Study Questions on a Nanobody Against a TfoX/Sxy Family Protein

The target is a TfoX/Sxy family protein from Paenibacillus sp., possibly one domain of it.

Target sequence: MIGANGKRIRNMGDVGARWLASVGITTLEELAAVGSVEAYWRIREKHDGVNIVALYAMEGALLDMHWNELPPEVKDALHEQVGYRPKTKRTKVGSRPDGTSRM

Starting nanobody (the binder), numbered sequentially along the chain: QVQLQESGGGLVQAGGSLRLSCAASGRTFIINAMGWFRQAPGKEREFVAAIGVKVGVTNYADSVKGRFTISRDNAKNTVYLQMNSLKPEDTAVYYCAASLVGWAVDYFRYWGQGTQVTVSS

In silico complex, binder last:
């Protein structure tokens, strides 16, 4: 399946597209195969200035919705996987959490 | 927020075929991927196949490649697992699962109750 407007990845501007291309992702199908969380880690390894909005943009593309319309459940799942805490003064992503269970 | 219901399990002879279905209900628009896992007696649950619900990218465990096909019907919020050339070692409880954010096993947060597949010699 091709993405919503052919080969364009929704929510990604020119800079975001270059970030993804630098890690081998140029189509929505490639992004879907990698997943938003792993793609986010890969682009952060190569580029400065990648913040949590990039993660929202990629997941939104995969769900075919605008990044600012992500439901709270989706944002919570993304934050858990990358260790993000929205109350901090910065959007710095912490160490990738090991799959800690909720007790 | 999301409920999953499997169907289509049963008893089948080796070499036969079976199609499993998994219908999602509730807030289904948040689901990124759906898939199938299985657990044989005395073994750990293992990945079988998954499909991206919006995009349609598929992944398969090596043990089922070429024999099983995962597909989707988004109008019905349903994924299917067509299982061909079944072998006794495919005997297991098959679980449908859904993820909001990706493909890693620990991202699959929603689970069905499971459906038994038994492959006889």
């Amino acid at each position: 399946m091709i993405g919503a407007n052919g080969k364009r990845i929704r929510n990604m501007g020119d800079v975001g597209a270059r970030w993804l291309a630098s890690v081998g992702i140029t189509t929505l199908e490639e992004l879907a195969a990698v997943g938003s969380v792993e793609a986010y880690w890969r682009i952060r390894e190569k580029h400065d200035g990648v913040n949590i909005v990039a993660l929202y943009a990629m997941e939104g593309a995969l769900l075919d919705m605008h990044w600012n319309e992500l439901p709270p459940e989706v944002k919570d799942a993304l934050h858990e996987q990358v260790g993000y805490r929205p109350k901090t003064k910065r959007t710095k992503v912490g160490s990738r959490p090991d799959g800690t269970s909720r007790m | 927020q999301v409920q999953l219901q499997e169907s289509g399990g049963g008893l089948v002879q080796a070499g036969g075929s079976l199609r499993l279905s998994c219908a999602a209900s509730g807030r289904t628009f948040i689901i990124n991927a759906m898939g199938w896992f299985r657990q044989a007696p005395g073994k750990e649950r293992e990945f079988v196949a998954a499909i991206g619900v919006k995009v349609g990218v598929t992944n398969y465990a090596d043990s089922v490649k070429g024999r099983f096909t995962i597909s989707r019907d988004n109008a019905k919020n349903t994924v299917y697992l067509q299982m061909n050339s079944l072998k006794p070692e495919d005997t297991a409880v098959y679980y449908c699962a859904a993820s909001l954010v990706g493909w890693a096993v620990d991202y699959f947060r929603y689970w069905g109750q499971g459906t038994q597949v038994t492959v006889s010699s």

The structures here are computed, not measured, and so is every effect on binding, which is judged from how a structure prediction model rated the interface.

1. The first template is the starting nanobody itself. In its CDR3, what does the change V101K do?
Result: The candidate is predicted to destabilize the complex severely, so the template stays as it is. In the template, the binder's Val101 rests against the target's Ala77 and Leu78. With Lys101 the model cannot place the complex with confidence, so no new contacts can be read. A likely reason is that a charged side chain suits these two nonpolar neighbors poorly.

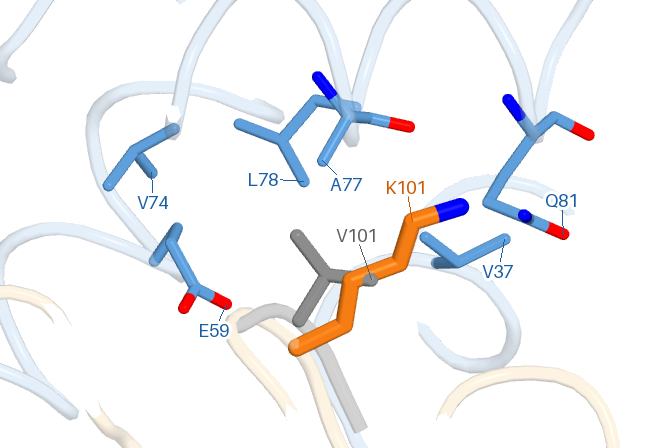
Close-up of V101K laid onto the template's pose, with the old side chain gray, the new one orange and the target's Val37, Glu59, Val74, Ala77, Leu78 and Gln81 blue. These views use one predicted model apiece and draw its polar contacts as dashes; the text counts only contacts that most of the models share.

2. Further along CDR3, how does the template respond to Y107E?
Result: This candidate is less likely to bind, by the model, and the template is kept. The binder's Tyr107 lies against the target's Gln81. Once glutamate takes its place, the predicted pose is too uncertain to say what residue 107 touches. The change removes an aromatic ring and adds a negative charge, and either could plausibly matter.

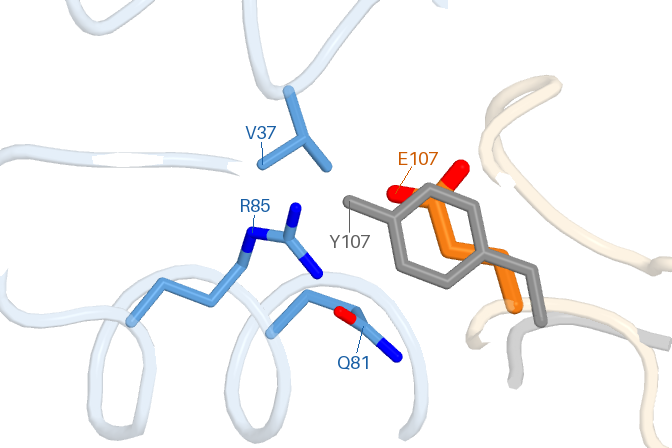
Close-up of Y107E with the target's Val37, Gln81 and Arg85.

3. In CDR2, valine and leucine are both nonpolar, but leucine is larger. What does V57L do?
Result: It is predicted to weaken binding, and the template does not change. The binder's Val57 touches the target's Glu29, Ala32 and Ala33; Leu57 keeps the two alanines but loses Glu29. Elsewhere, the binder's Trp103 gives up its hydrogen bond to the backbone of the target's Ala32. The extra bulk probably fits less well here, though the contacts alone don't prove it.

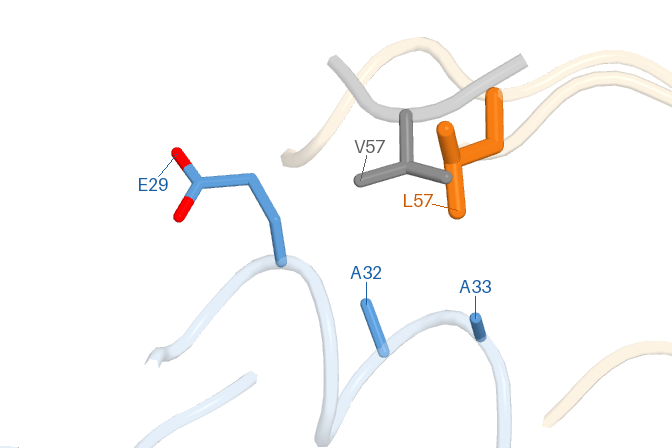
Close-up of V57L with the target's Glu29, Ala32 and Ala33.

4. What follows from putting a positive charge next to Val101, with the change L100K?
Result: Predicted binding becomes far worse, and the template stands. The binder's Leu100 packs against the target's Glu73, an acidic residue, so lysine might look like a natural partner. Yet the model finds no reliable placement for the candidate. The opposite charge evidently does not make up for losing leucine's nonpolar side chain, at least in this prediction.

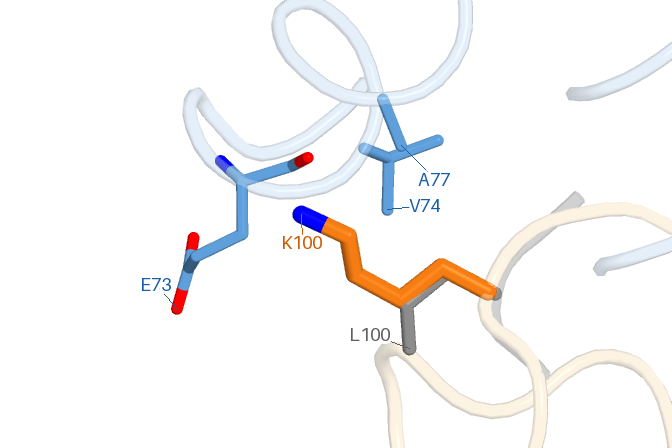
Close-up of L100K laid onto the template's pose, with the target's Glu73, Val74 and Ala77.

5. Back in CDR2, what if a side chain is simply trimmed, as in V55A?
Result: The model considers this candidate much less likely to bind, and the template is retained. The binder's Val55 sits against the target's Leu28, Glu29 and Ala32. Alanine is still nonpolar but smaller, and the complex no longer has a trustworthy predicted pose. The inference is that Val55's size, and not only its nonpolar character, matters here.

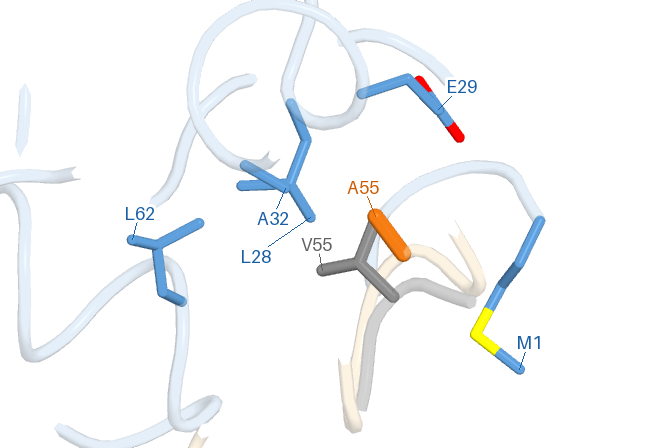
Close-up of V55A laid onto the template's pose, with the target's Met1, Leu28, Glu29, Ala32 and Leu62.

6. At the same position, what does a long, charged side chain do, in V55K?
Result: It is predicted to destabilize the complex by a wide margin, leaving the template untouched. The template's Val55 contacts are again those with the target's Leu28, Glu29 and Ala32, and again the model offers no dependable arrangement for the replacement. Glu29 is acidic, but its presence does not rescue the lysine. A charge beside Leu28 and Ala32 is probably unfavorable.

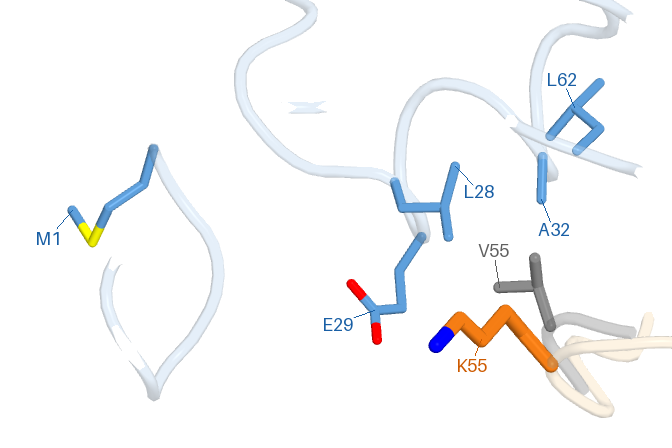
Close-up of V55K with the target's Met1, Leu28, Glu29, Ala32 and Leu62.

7. Residue 107 has been tried with a negative charge. How does a positive one fare, in Y107K?
Result: This candidate, too, is predicted to bind worse, and the template remains. Here the pose is readable: Lys107 still lies along the target's Gln81, as Tyr107 did. The binder's Val101 gains a contact with Gln81, while its Ile30 loses one with the target's Glu73. Since both charged replacements lose ground, the tyrosine's aromatic ring may be what is missed.

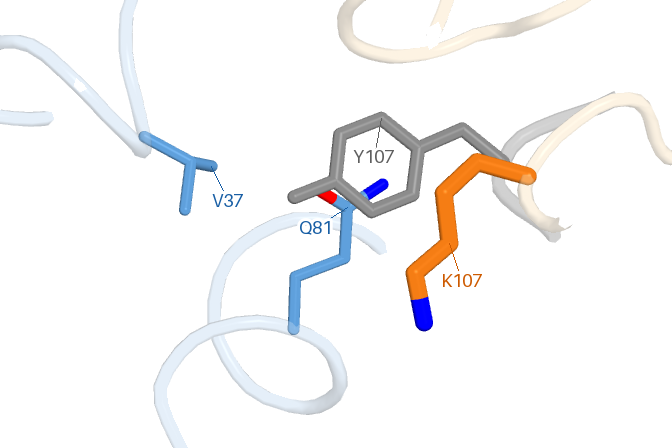
Close-up of Y107K with the target's Val37 and Gln81.

8. Arginine can spread its charge over a larger group than lysine can. Does that alter the outcome at position 101, with V101R?
Result: No; the model predicts a drastic weakening of binding, and the template carries on unchanged. Val101's contacts with the target's Ala77 and Leu78 are not replaced by anything that can be read, because the candidate's pose is not predicted with confidence. Together with V101K, this suggests that positive charge is poorly tolerated against this nonpolar pair.

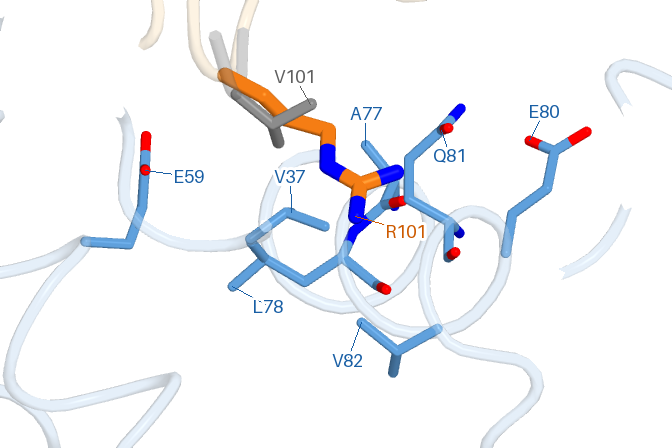
Close-up of V101R laid onto the template's pose, with the target's Val37, Glu59, Ala77, Leu78, Glu80, Gln81 and Val82.

9. The same comparison can be made one residue earlier. What does L100R do?
Result: The candidate is far less likely to bind, by the model, so the template is not replaced. Leu100's packing against the target's Glu73 is lost, and no confident pose appears in which Arg100 pairs with that acid. As with L100K, a possible salt bridge on paper does not become one in the prediction.

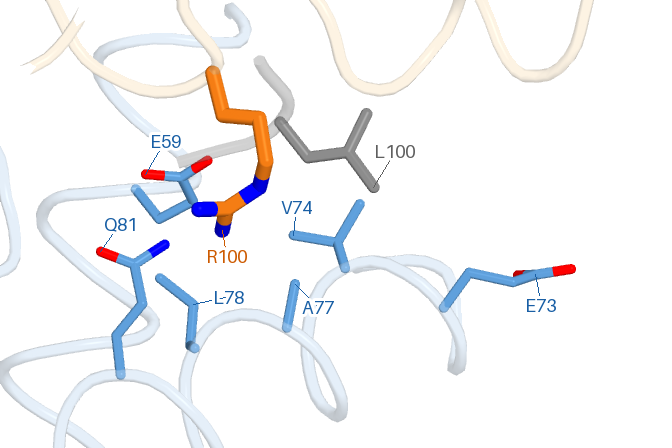
Close-up of L100R with the target's Glu59, Glu73, Val74, Ala77, Leu78 and Gln81.

10. If charge is avoided but size and an aromatic ring are added, what happens to the template in L100Y?
Result: Binding is predicted to weaken, and the template holds its place. The whole pose shifts, and Tyr100 makes no lasting contact with the target. The binder's Ile30 also loses its contact with the target's Glu73, the residue that Leu100 had packed against. Tyrosine is probably too bulky for the space leucine fills.

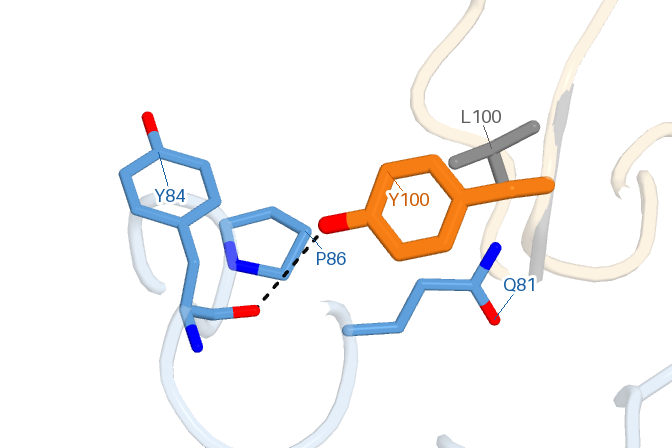
Close-up of L100Y, with the old binder laid onto the new pose and the target's Gln81, Tyr84 and Pro86.

11. In CDR1, what does N32K do?
Result: The model predicts a heavy loss of binding, and the template is kept. The binder's Asn32 forms a hydrogen bond with the target's Glu59. Lysine carries the charge opposite to glutamate's, yet the candidate has no pose the model is sure of. The contacts don't explain why; they show only that matching charges is not enough here.

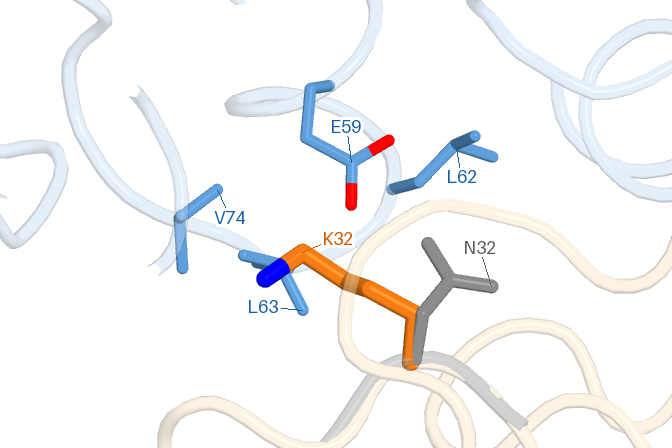
Close-up of N32K laid onto the template's pose, with the target's Glu59, Leu62, Leu63 and Val74.

12. Isoleucine is valine with one more carbon. What does that small addition do at position 101, in V101I?
Result: It is predicted to strengthen binding, and the candidate becomes the new template. The binder's Ile101 keeps the contacts with the target's Ala77 and Leu78 and adds Glu59 and Gln81. The likely reason is that the slightly larger nonpolar side chain covers more of the target's surface.

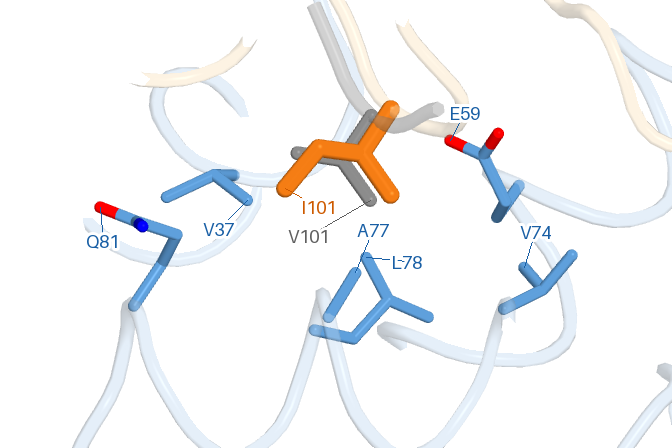
Close-up of V101I with the target's Val37, Glu59, Val74, Ala77, Leu78 and Gln81.

13. With Ile101 now in the template, what does A104R do, also in CDR3?
Result: Predicted binding hardly moves, so the change is not carried forward. The binder's Ala104 has only a marginal contact with the target's Met103, and Arg104 has no stable contact at all. With so little at stake at this position, a neutral outcome is unsurprising.

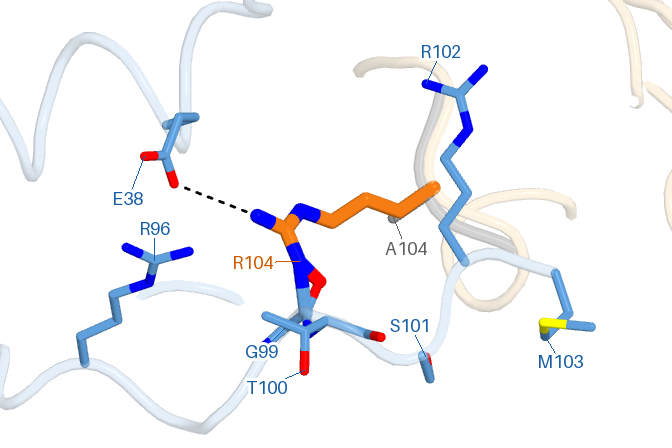
Close-up of A104R with the target's Glu38, Arg96, Gly99, Thr100, Ser101, Arg102 and Met103.

14. Asn32 can also be exchanged for an uncharged aromatic residue. What does N32Y do?
Result: The complex is predicted to be greatly destabilized, and the template with Ile101 stays. The hydrogen bond from the binder's Asn32 to the target's Glu59 disappears, and Tyr32 finds no steady partner. Nearby, the binder's Ile30 loses the target's Pro71, Glu73 and Val74, while its Val53 gains Leu63. The larger ring may disturb this part of CDR1.

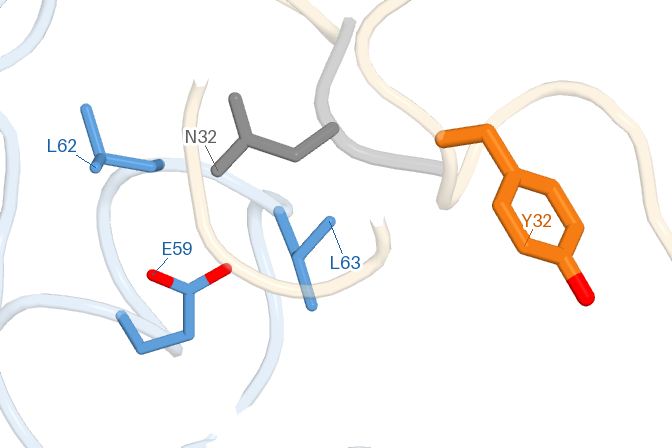
Close-up of N32Y with the target's Glu59, Leu62 and Leu63.

15. Glycine has no side chain beyond a hydrogen. What happens in CDR2 when one is supplied, by G52T?
Result: The candidate is predicted to bind much better, and it becomes the template, now carrying both Ile101 and Thr52. Gly52 had no steady contact; Thr52 packs against the target's Ala32. The binder's Trp103 moves its hydrogen bond from the backbone of Ala32 to that of Ala33, and packs on Ala33 too. Two contacts go: Lys54 with Leu62, and Ile101 with Gln81. Threonine's added side chain plausibly fills space beside Ala32, though the size of the gain is more than this one contact explains.

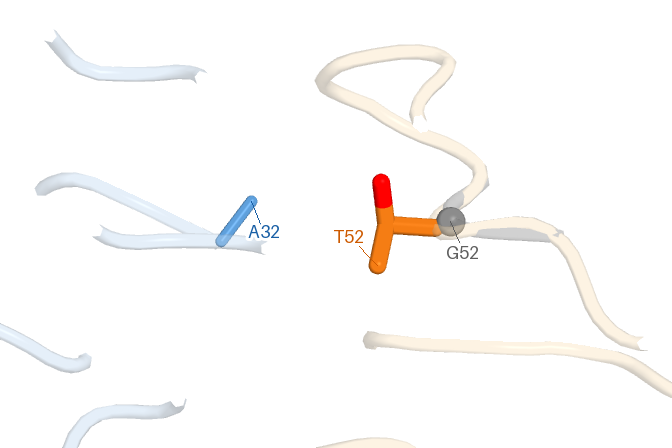
Close-up of G52T with the target's Ala32.

16. What is the effect of replacing a charged CDR3 residue with an aromatic one, in R109Y?
Result: The model sees essentially no difference, and the template keeps Arg109. The salt bridge between the binder's Arg109 and the target's Glu80 is lost, and Tyr109 makes no steady contact of its own. The binder's Ile101 regains its contact with Gln81. The salt bridge therefore seems to contribute little to the prediction, or its loss is offset elsewhere.

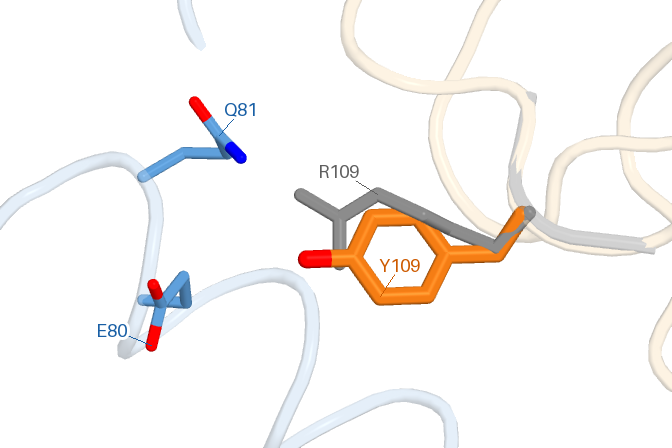
Close-up of R109Y with the target's Glu80 and Gln81.

17. Position 101 now holds isoleucine. What if it becomes polar but uncharged, in I101Q?
Result: Binding is predicted to be far weaker, and the template is unaffected. The binder adopts a different pose. Gln101 gains hydrogen bonds to the target's Gln81 and to the backbone of Ser36 and Val37, and it packs on Gly35 and Val37, but the contacts with Glu59, Ala77 and Leu78 are gone. More hydrogen bonds do not mean a better prediction; a polar side chain probably suits the original nonpolar site poorly.

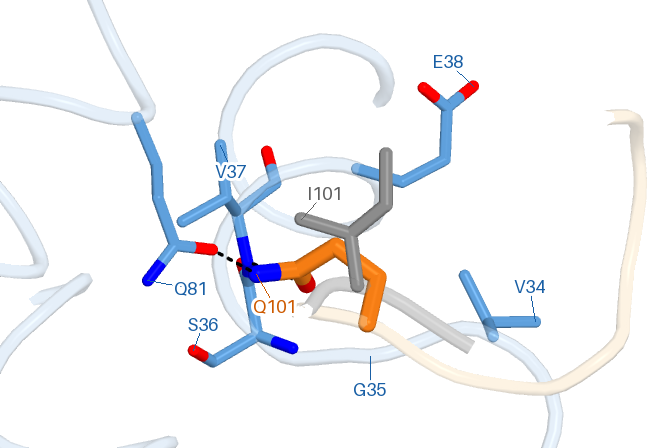
Close-up of I101Q, with the old binder laid onto the new pose and the target's Val34, Gly35, Ser36, Val37, Glu38 and Gln81.

18. Leucine and isoleucine have the same atoms but branch differently. Does it matter in CDR1, with I30L?
Result: Barely, if at all; predicted binding is about level, and the template keeps Ile30. The binder's Ile30 touches the target's Pro71, Glu73 and Val74, and Leu30 retains the first two. Similar size and nonpolar character probably account for the similar outcome.

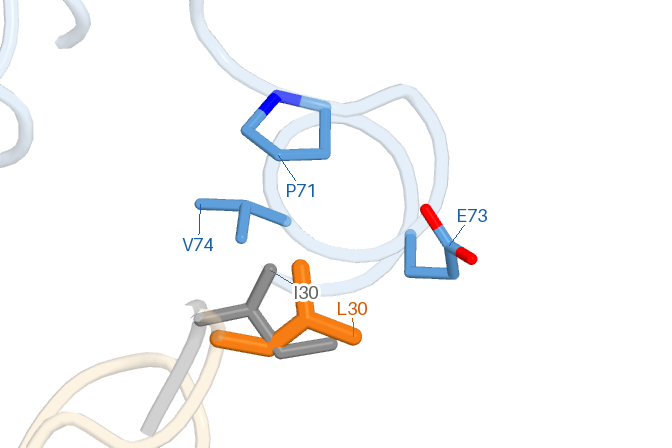
Close-up of I30L with the target's Pro71, Glu73 and Val74.

The overall best is the last template: the starting nanobody with G52T/V101I. It is predicted to bind far better than the start.

Final nanobody sequence: QVQLQESGGGLVQAGGSLRLSCAASGRTFIINAMGWFRQAPGKEREFVAAITVKVGVTNYADSVKGRFTISRDNAKNTVYLQMNSLKPEDTAVYYCAASLIGWAVDYFRYWGQGTQVTVSS

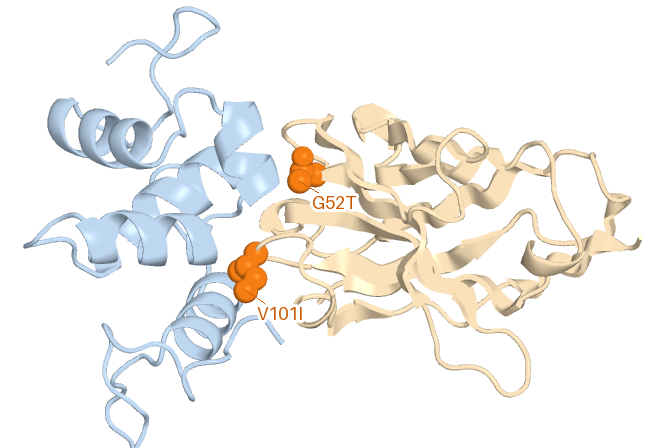
The whole final complex, with the target pale blue, the binder pale orange and the side chains that differ from the start shown as orange spheres.

What does this target want from a binder? The predictions favor a nonpolar center with a few polar contacts around it. Position 101 carries much of the interface: it calls for a branched nonpolar side chain against the target's Ala77 and Leu78, with isoleucine favored over valine, and lysine, arginine and glutamine all strongly disfavored. Position 100 favors leucine beside Glu73; lysine and arginine fare very badly there, and tyrosine fares badly too.

In CDR2, position 55 needs valine's bulk near Leu28, Glu29 and Ala32, since both alanine and lysine cost a great deal. Position 57 favors valine over leucine. Position 52 rewards threonine over glycine, next to Ala32.

Position 32 favors asparagine, which hydrogen-bonds to Glu59; neither lysine nor tyrosine replaces it. Position 107 favors tyrosine beside Gln81 over either charge tried. Positions 30, 104 and 109 look more forgiving, though each was tested with only one change. The binder's Arg27, Lys54 and Trp103 also make contacts in the final model, but none was varied, so their importance remains open.

The main thing to avoid is adding positive charge simply because the target has an acidic residue nearby. Near Glu29, Glu59 and Glu73, the predictions consistently favor the side chain that already fits.